# Pairing a minibinder with a Streptomycetaceae oxidoreductase

A glycine sits in the middle of this binding site, on a strand whose backbone offers hydrogen bonds to a partner. It belongs to our target, a TIGR03619 family F420-dependent LLM class oxidoreductase from Streptomycetaceae.

The target sequence, possibly one domain of the protein: MDAFVALGAIAQATTTLQIGTAVVLVTERDPIVTAKEVASVDVLSGGRMNFGVGPGWINQEMRNHGTDPDDRWAVMRERVQAMQQVWTRDIASYHGDFVDFDRITSWPKPVQKPYPPVLVAGNGPNVAKRVIAYGDEWIPMVRPGVLDQIAEFKKTARKPGSDQPICCARQQWAGPPN

The starting minibinder, 75 residues long: FQEYVMLRRKLKNKDDDEEEEPYPIRINLGGDDKDEGYREVWEKILKFIKKFDNPDSDIEDVIKEAEKIKKEINR

Here is the predicted structure of the unmutated complex.
Amino acid sequence: MDAFVALGAIAQATTTLQIGTAVVLVTERDPIVTAKEVASVDVLSGGRMNFGVGPGWINQEMRNHGTDPDDRWAVMRERVQAMQQVWTRDIASYHGDFVDFDRITSWPKPVQKPYPPVLVAGNGPNVAKRVIAYGDEWIPMVRPGVLDQIAEFKKTARKPGSDQPICCARQQWAGPPN
Amino acid sequence: FQEYVMLRRKLKNKDDDEEEEPYPIRINLGGDDKDEGYREVWEKILKFIKKFDNPDSDIEDVIKEAEKIKKEINR
């Protein structure tokens, strides 16, 4: 079942829960369409959307969607940054190596400002840099040593000019990741 | 193509409870083995979601129900 279609139904069925993705494979989805879907769920839920993003794991799935697996992290960054332009500007442009469009309009805009929280997946050495650069939270997979990584992340990761620890959406112990 | 929905309760912030984190519960919607029972699976998921949306529900009972549904979906 498609995640955004399900989230439309969940937004209607709930009033208190934070809802969202954990995660959407942004390397396998069009960024302009996805930006509208995320903003639409945020409006329908009254500002309860959380946008979890990942690069994908299966090389052939990425290729089937026009993403070279070697470029997955750069494609993810550009697609998320392009969506952030679409959410924050009445007329949006993005001119990168993988995402390139000029002067589009897309509505609605999110209820949450500047946009829904972006939860960045990954357990590699560069995840903190990605969260700092274009995300809001880290959403790690449960793996050996992850608790020490979470502790170090909370201790050290900061947005420029902020003392505030960056949030980490640690998964429930009884429900490991898939 | 595996994508998950996440659900979490909003925390009431208290200074001494910084160790309490909003843990998302993941729901896999991509059981593509057969189209049999998709509506029944969805109805079970929706009942769970409404229980979890009630802030008075015991979180331990919610977690147990989530694990039960996860096993049923992953058959």

Every structure and every verdict on binding here comes from computation, not measurement.

The binder's first strand pairs with the target's backbone, placing Tyr4, Met6 and Arg8 opposite target Ala22, Gly20 and Gln18. Its first helix covers a nonpolar patch around target Ile10, and its second strand runs past target Ala169 to Gln172. Each variant is made from the current lead, the best design so far, and mutations always refer to the binder.

## The first helix and the N-terminus

L46P changes a first-helix leucine that only grazes target Ala13. The variant is a poorer predicted binder and is dropped. Pro46 has no lasting target contact, and binder Trp42 loses its packing against target Ala6 and Ala9. Proline cannot donate a backbone hydrogen bond, so it probably distorts the helix.

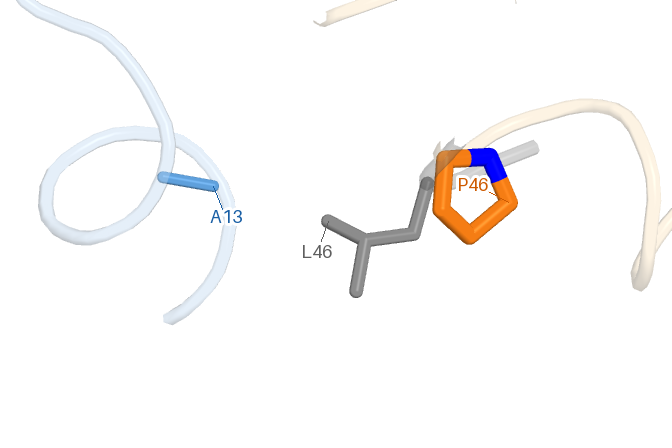
L46P near target Ala13, with the old side chain in gray, the new one in orange and the target in blue. Each close-up shows one of several predicted models, with close polar atoms joined by dashes; a bond that most other predictions lack is treated as absent in the text.

F1S replaces the binder's first residue, which rests against target Glu28 and Arg29 and hydrogen-bonds through its backbone to Glu61. The mutation is predicted to improve binding, and this variant becomes the current lead. Ser1 gives up the packing but keeps the backbone bond and adds one from its side chain to target Glu61. A small hydroxyl may suit this charged neighborhood better than an aromatic ring.

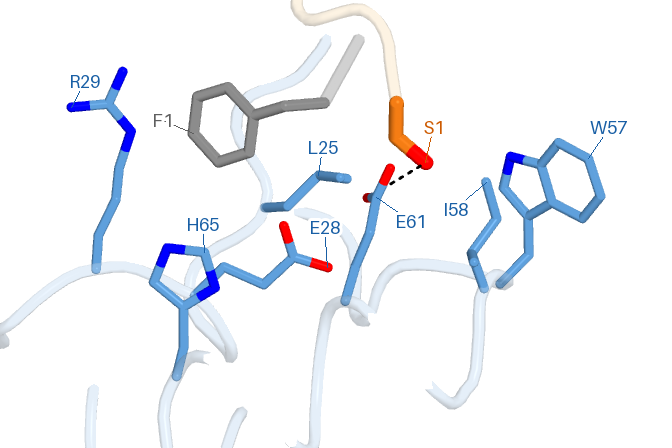
F1S among target residues including Glu28, Arg29 and Glu61.

## The paired strands and their surroundings

Y4F removes the hydroxyl from a tyrosine whose backbone pairs with target Ala22. Predicted binding is about the same, so Tyr4 stays. Phenylalanine makes the same pairing, which suggests that the hydroxyl contributes little.

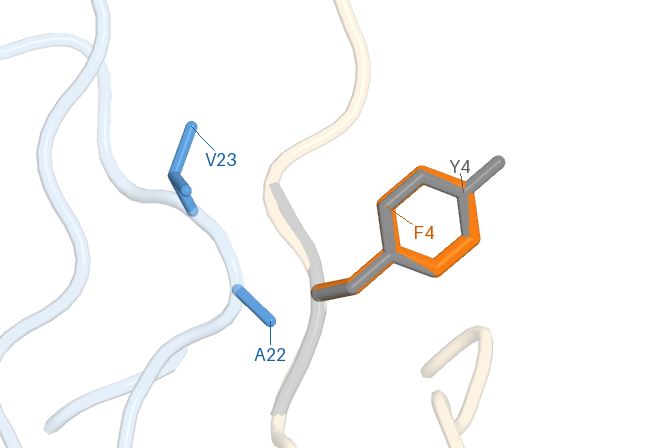
Y4F beside target Ala22 and Val23.

On the second strand, R26Q replaces an arginine that leans on target Ala22. The result is a comparable predicted binder and is not kept. Gln26 hydrogen-bonds to target Gln171 and the backbone of Ala22, perhaps an even trade for the lost packing.

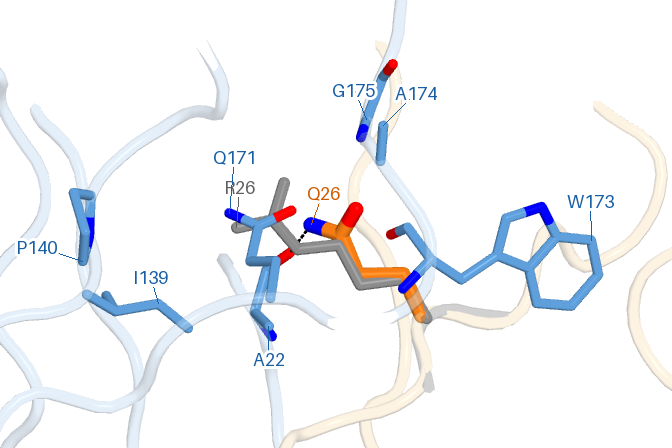
R26Q with target residues including Ala22, Ile139, Pro140 and Gln171.

F52Y adds a hydroxyl to a first-helix ring that lies against target Leu17. Predicted binding hardly moves, and the current lead stands. Tyr52 touches the same leucine, so either ring seems to serve.

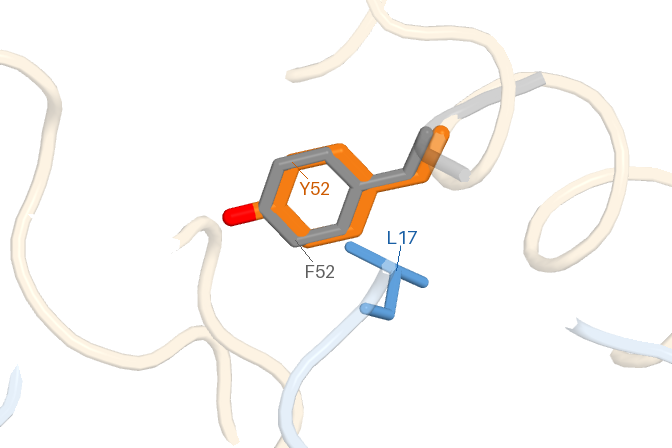
F52Y next to target Leu17.

E3I, K10I, Y23T and L29I arrive together. Binder Glu3 forms a salt bridge with target Arg29, touches Val24 and hydrogen-bonds to the backbone of Leu25. Binder Lys10 meets target Gln18, Tyr23 meets target Arg170, and Leu29 meets target Met1 and Ala6. The combination is predicted to impair binding and is discarded.

Ile3 now touches target Ala3, with no salt bridge, while Ile29 only skims its patch. Binder Ile10 still reaches target Gln18, Thr23 shifts to target Gln171 and Gln172, and Ser1 loses its backbone bond to target Glu61. The missing charge pair and looser packing are plausible causes, but no single mutation can be blamed.

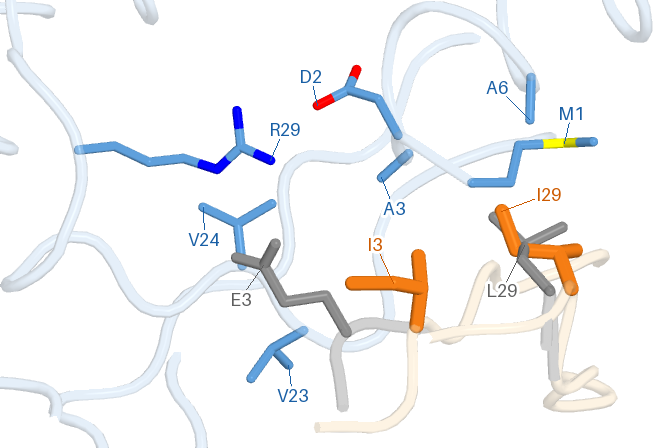
E3I and L29I with target residues including Met1, Ala3, Ala6, Val24 and Arg29.

The next variant combines V5S, W42S, D53S and K70R. Binder Val5 contacts target Ala3 and Leu7, and Trp42 covers target Met1, Ala6, Ala9 and Ile10. Binder Asp53 hydrogen-bonds to the target loop from Thr15 to Leu17, while Lys70 has no stable contact. This is a far poorer predicted binder, and it is rejected.

The variant cannot be placed reliably on the target, so its contacts are unknown. Serine is probably too small and polar to replace the hydrophobic side chains, and a weak substitute for aspartate's carboxylate, though these effects cannot be separated.

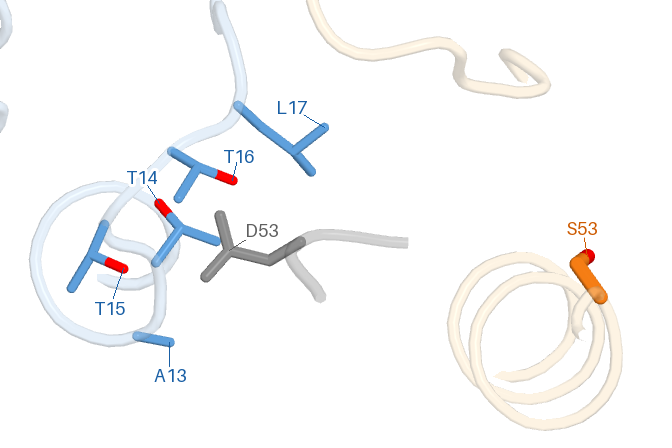
D53S beside target Ala13 to Leu17, with the variant superimposed on the earlier design's pose.

M6R alters the middle of the first strand, where methionine pairs with target Gly20 and lies over Gly20, Thr21 and Ala22. It is predicted to impair binding severely, so Met6 stays. The binder shifts position, leaving Arg6 just brushing target Ile58, and binder Arg8 loses its links to target Asn50 and Glu137. The surface over the target's glycine likely accepts a flexible nonpolar chain much more readily than a bulky charge.

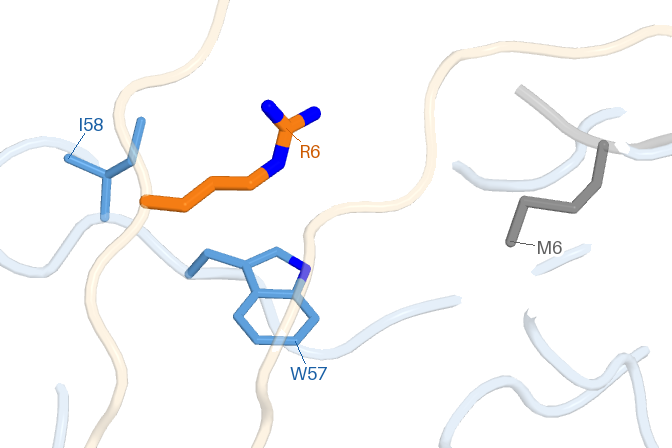
M6R with target Trp57 and Ile58, with the earlier binder superimposed on the new pose.

## The first helix, the second strand and nearby loops

P24D, K34R, W42F and I49A are tested as a group. Binder Pro24 sits against target Ala169, Arg170 and Gln171, and Lys34 has no regular partner. Binder Trp42 covers the nonpolar patch, where Ile49 also touches target Ile10. The variant is a better predicted binder, and all four mutations pass into the current lead.

Phe42 reaches the same target residues as tryptophan did, suggesting that a smaller ring is enough. Ala49 makes only glancing contact, Arg34 makes no lasting one, and Asp24 lies near the like charge of target Glu137. Binder Glu3 trades target Val24 and Leu25 for Ala3. These contacts do not readily explain the gain, and no one mutation can claim it.

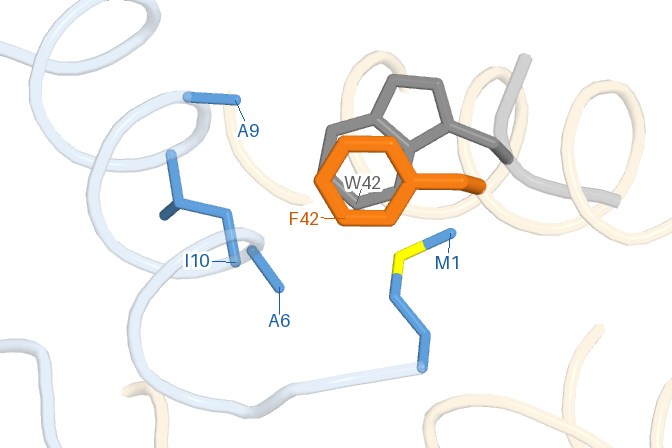
W42F against target Met1, Ala6, Ala9 and Ile10.

F48L changes a first-helix residue with no consistent target contact. It is predicted to improve binding and is carried forward. Leu48 does not engage the target either, but binder Pro22 now touches target Ala169 and pairs with the backbone of Arg170. Binder Met6 exchanges target Leu119 for Ala22, and Asp24 is no longer close to target Glu137. The benefit may be indirect, with altered packing inside the binder helping its second strand settle.

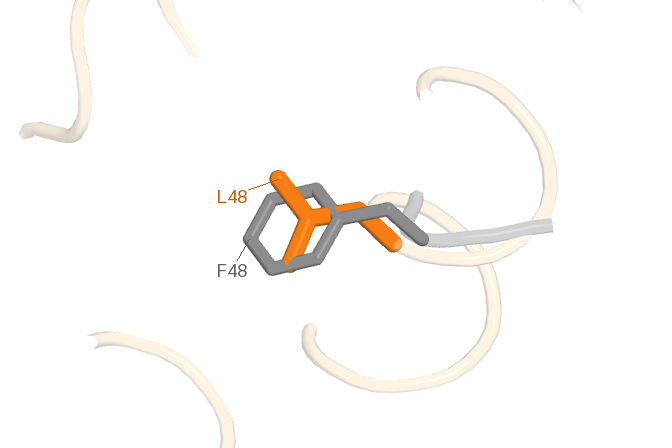
F48L, with no target residue close enough to draw.

E43R reverses a charge on the same helix, at a position without a stable target partner. Predicted binding is essentially unchanged, and Glu43 is retained. Arg43 finds no partner either, which may explain the indifference, although some backbone bonds rearrange along the strands.

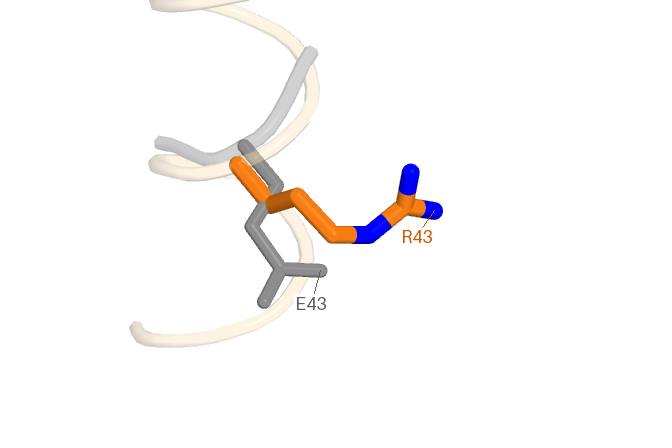
E43R, with no target residue within drawing range.

L46I revisits a leucine that now rests on target Ala9 and Ile10. The variant is a similar predicted binder and is not adopted. Ile46 keeps those contacts and adds target Ala13. Unlike proline, isoleucine presumably preserves both the helix and its nonpolar face.

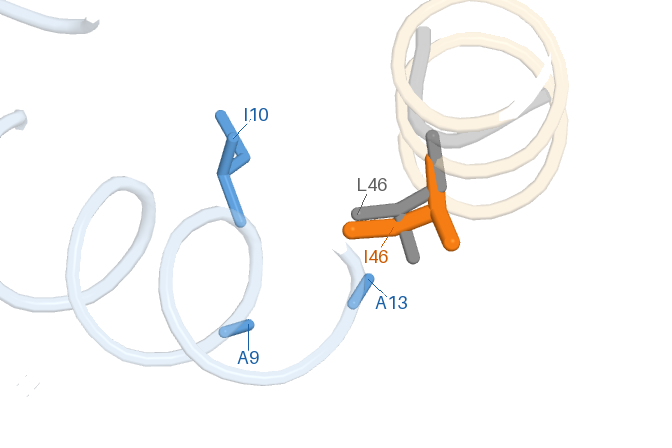
L46I beside target Ala9, Ile10 and Ala13.

S57A trims a loop serine that has no sustained contact with the target. The mutation is predicted to be roughly neutral, leaving the current lead in place. Ala57 also stays out of the interface, and the backbone bonds that binder Arg26 gains to target Gln172 and Ala174 bring no evident benefit.

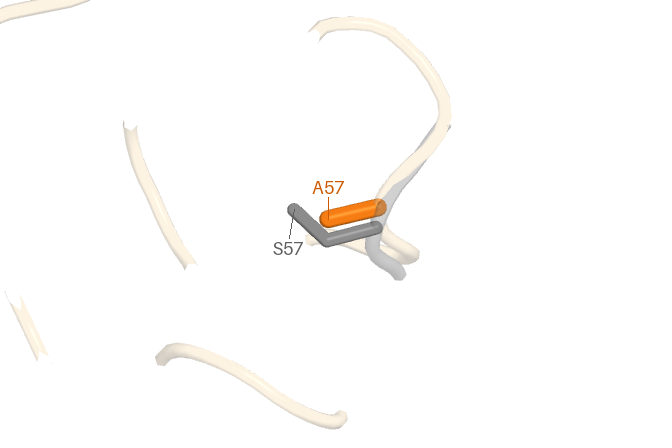
S57A, with no target residue near enough to show.

G31Q gives a side chain to a loop glycine that lacks a regular target contact. Predicted binding stays level, so Gly31 remains. Gln31 does not take hold of the target, and the loop apparently tolerates the added bulk.

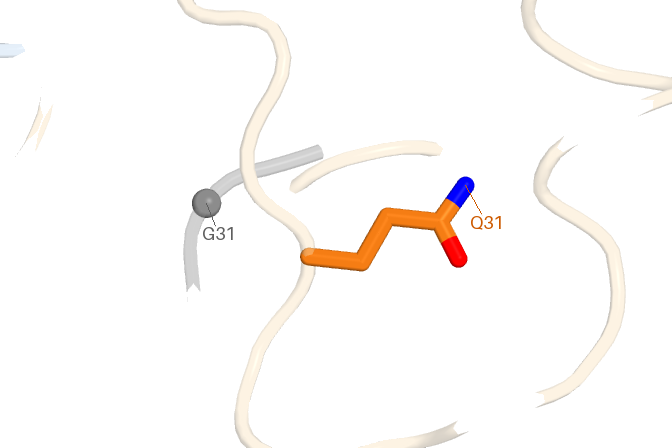
G31Q, with the earlier binder superimposed on the new pose and no target residue close enough to draw.

## Across both strands and both helices

M6T, L7N, P22T and K70F make up the next variant. Binder Met6 pairs with target Gly20 and touches Ala22 and Asn50, while binder Leu7 contacts target Leu17. Binder Pro22 engages target Ala169 and Arg170, and Lys70 just reaches target Gly175. Together the mutations give a poorer predicted binder, and none is kept.

Thr6 retains the backbone pairing, Asn7 still meets target Leu17, and Phe70 rests on target Pro176. Thr22, however, loses the backbone bond to target Arg170 as the second strand's pairing rearranges. That shift, or a polar asparagine against a leucine, could account for the decline, but neither is tested alone.

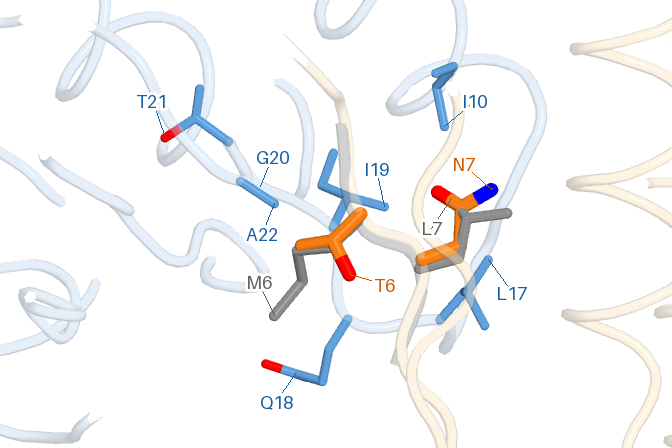
M6T and L7N with target Ile10 and Leu17 to Ala22.

E67D shortens a second-helix glutamate that hydrogen-bonds to target Gln172. There is little change in predicted binding, and the current lead holds. Asp67 loses the bond and only brushes target Ala174, so that bond probably matters little.

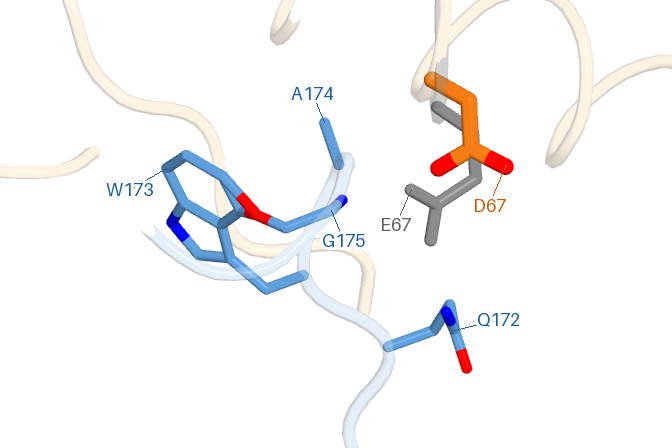
E67D near target Gln172 to Gly175.

K50H replaces a first-helix lysine that lies against target Ala13. The variant is about as good a predicted binder and is set aside. His50 hydrogen-bonds to that alanine's backbone instead, apparently exchanging one modest contact for another.

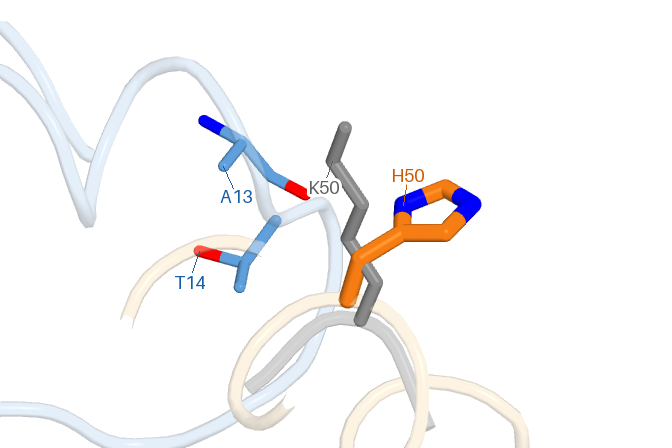
K50H beside target Ala13 and Thr14.

## The interface as a whole

The best design carries F1S, P24D, K34R, W42F, F48L and I49A. It is a far better predicted binder than the starting design, and its interface is modelled with confidence.

Its sequence: SQEYVMLRRKLKNKDDDEEEEPYDIRINLGGDDRDEGYREVFEKILKLAKKFDNPDSDIEDVIKEAEKIKKEINR

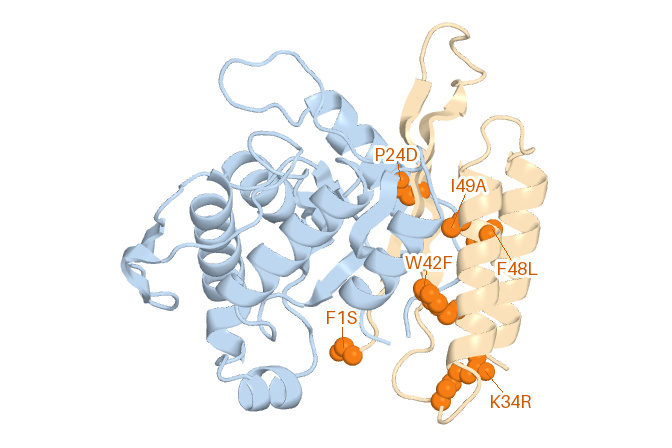
The final complex, with the target in pale blue, the binder in pale orange and side chains that differ from the start as orange spheres.

The predictions favor a binder whose positions 4, 6 and 8 pair with the target strand around Gly20, with a flexible nonpolar side chain such as methionine at 6. A second strand, including Pro22 and Asp24, pairs with target Arg170 and Gln172. Hydrophobic side chains at binder positions 5, 7, 29, 42, 46 and 52 cover the target's N-terminal helix and Leu17. Phenylalanine or tryptophan fits at 42, leucine or isoleucine at 46, and phenylalanine or tyrosine at 52. Away from direct contact, leucine is favored over phenylalanine at 48.

Around this core, the favored design matches polar groups: Ser1 with target Glu61, Glu3 with target Arg29, Arg8 with target Glu137, Glu21 with target Lys154, and Asp53 with the target's threonine loop. Of these, only Ser1 has support from a single mutation.

The predictions argue against arginine at binder position 6 and proline at 46. With less certainty about individual positions, they also disfavor combinations that put small polar residues on the hydrophobic face or remove the carboxylates at 3 and 53.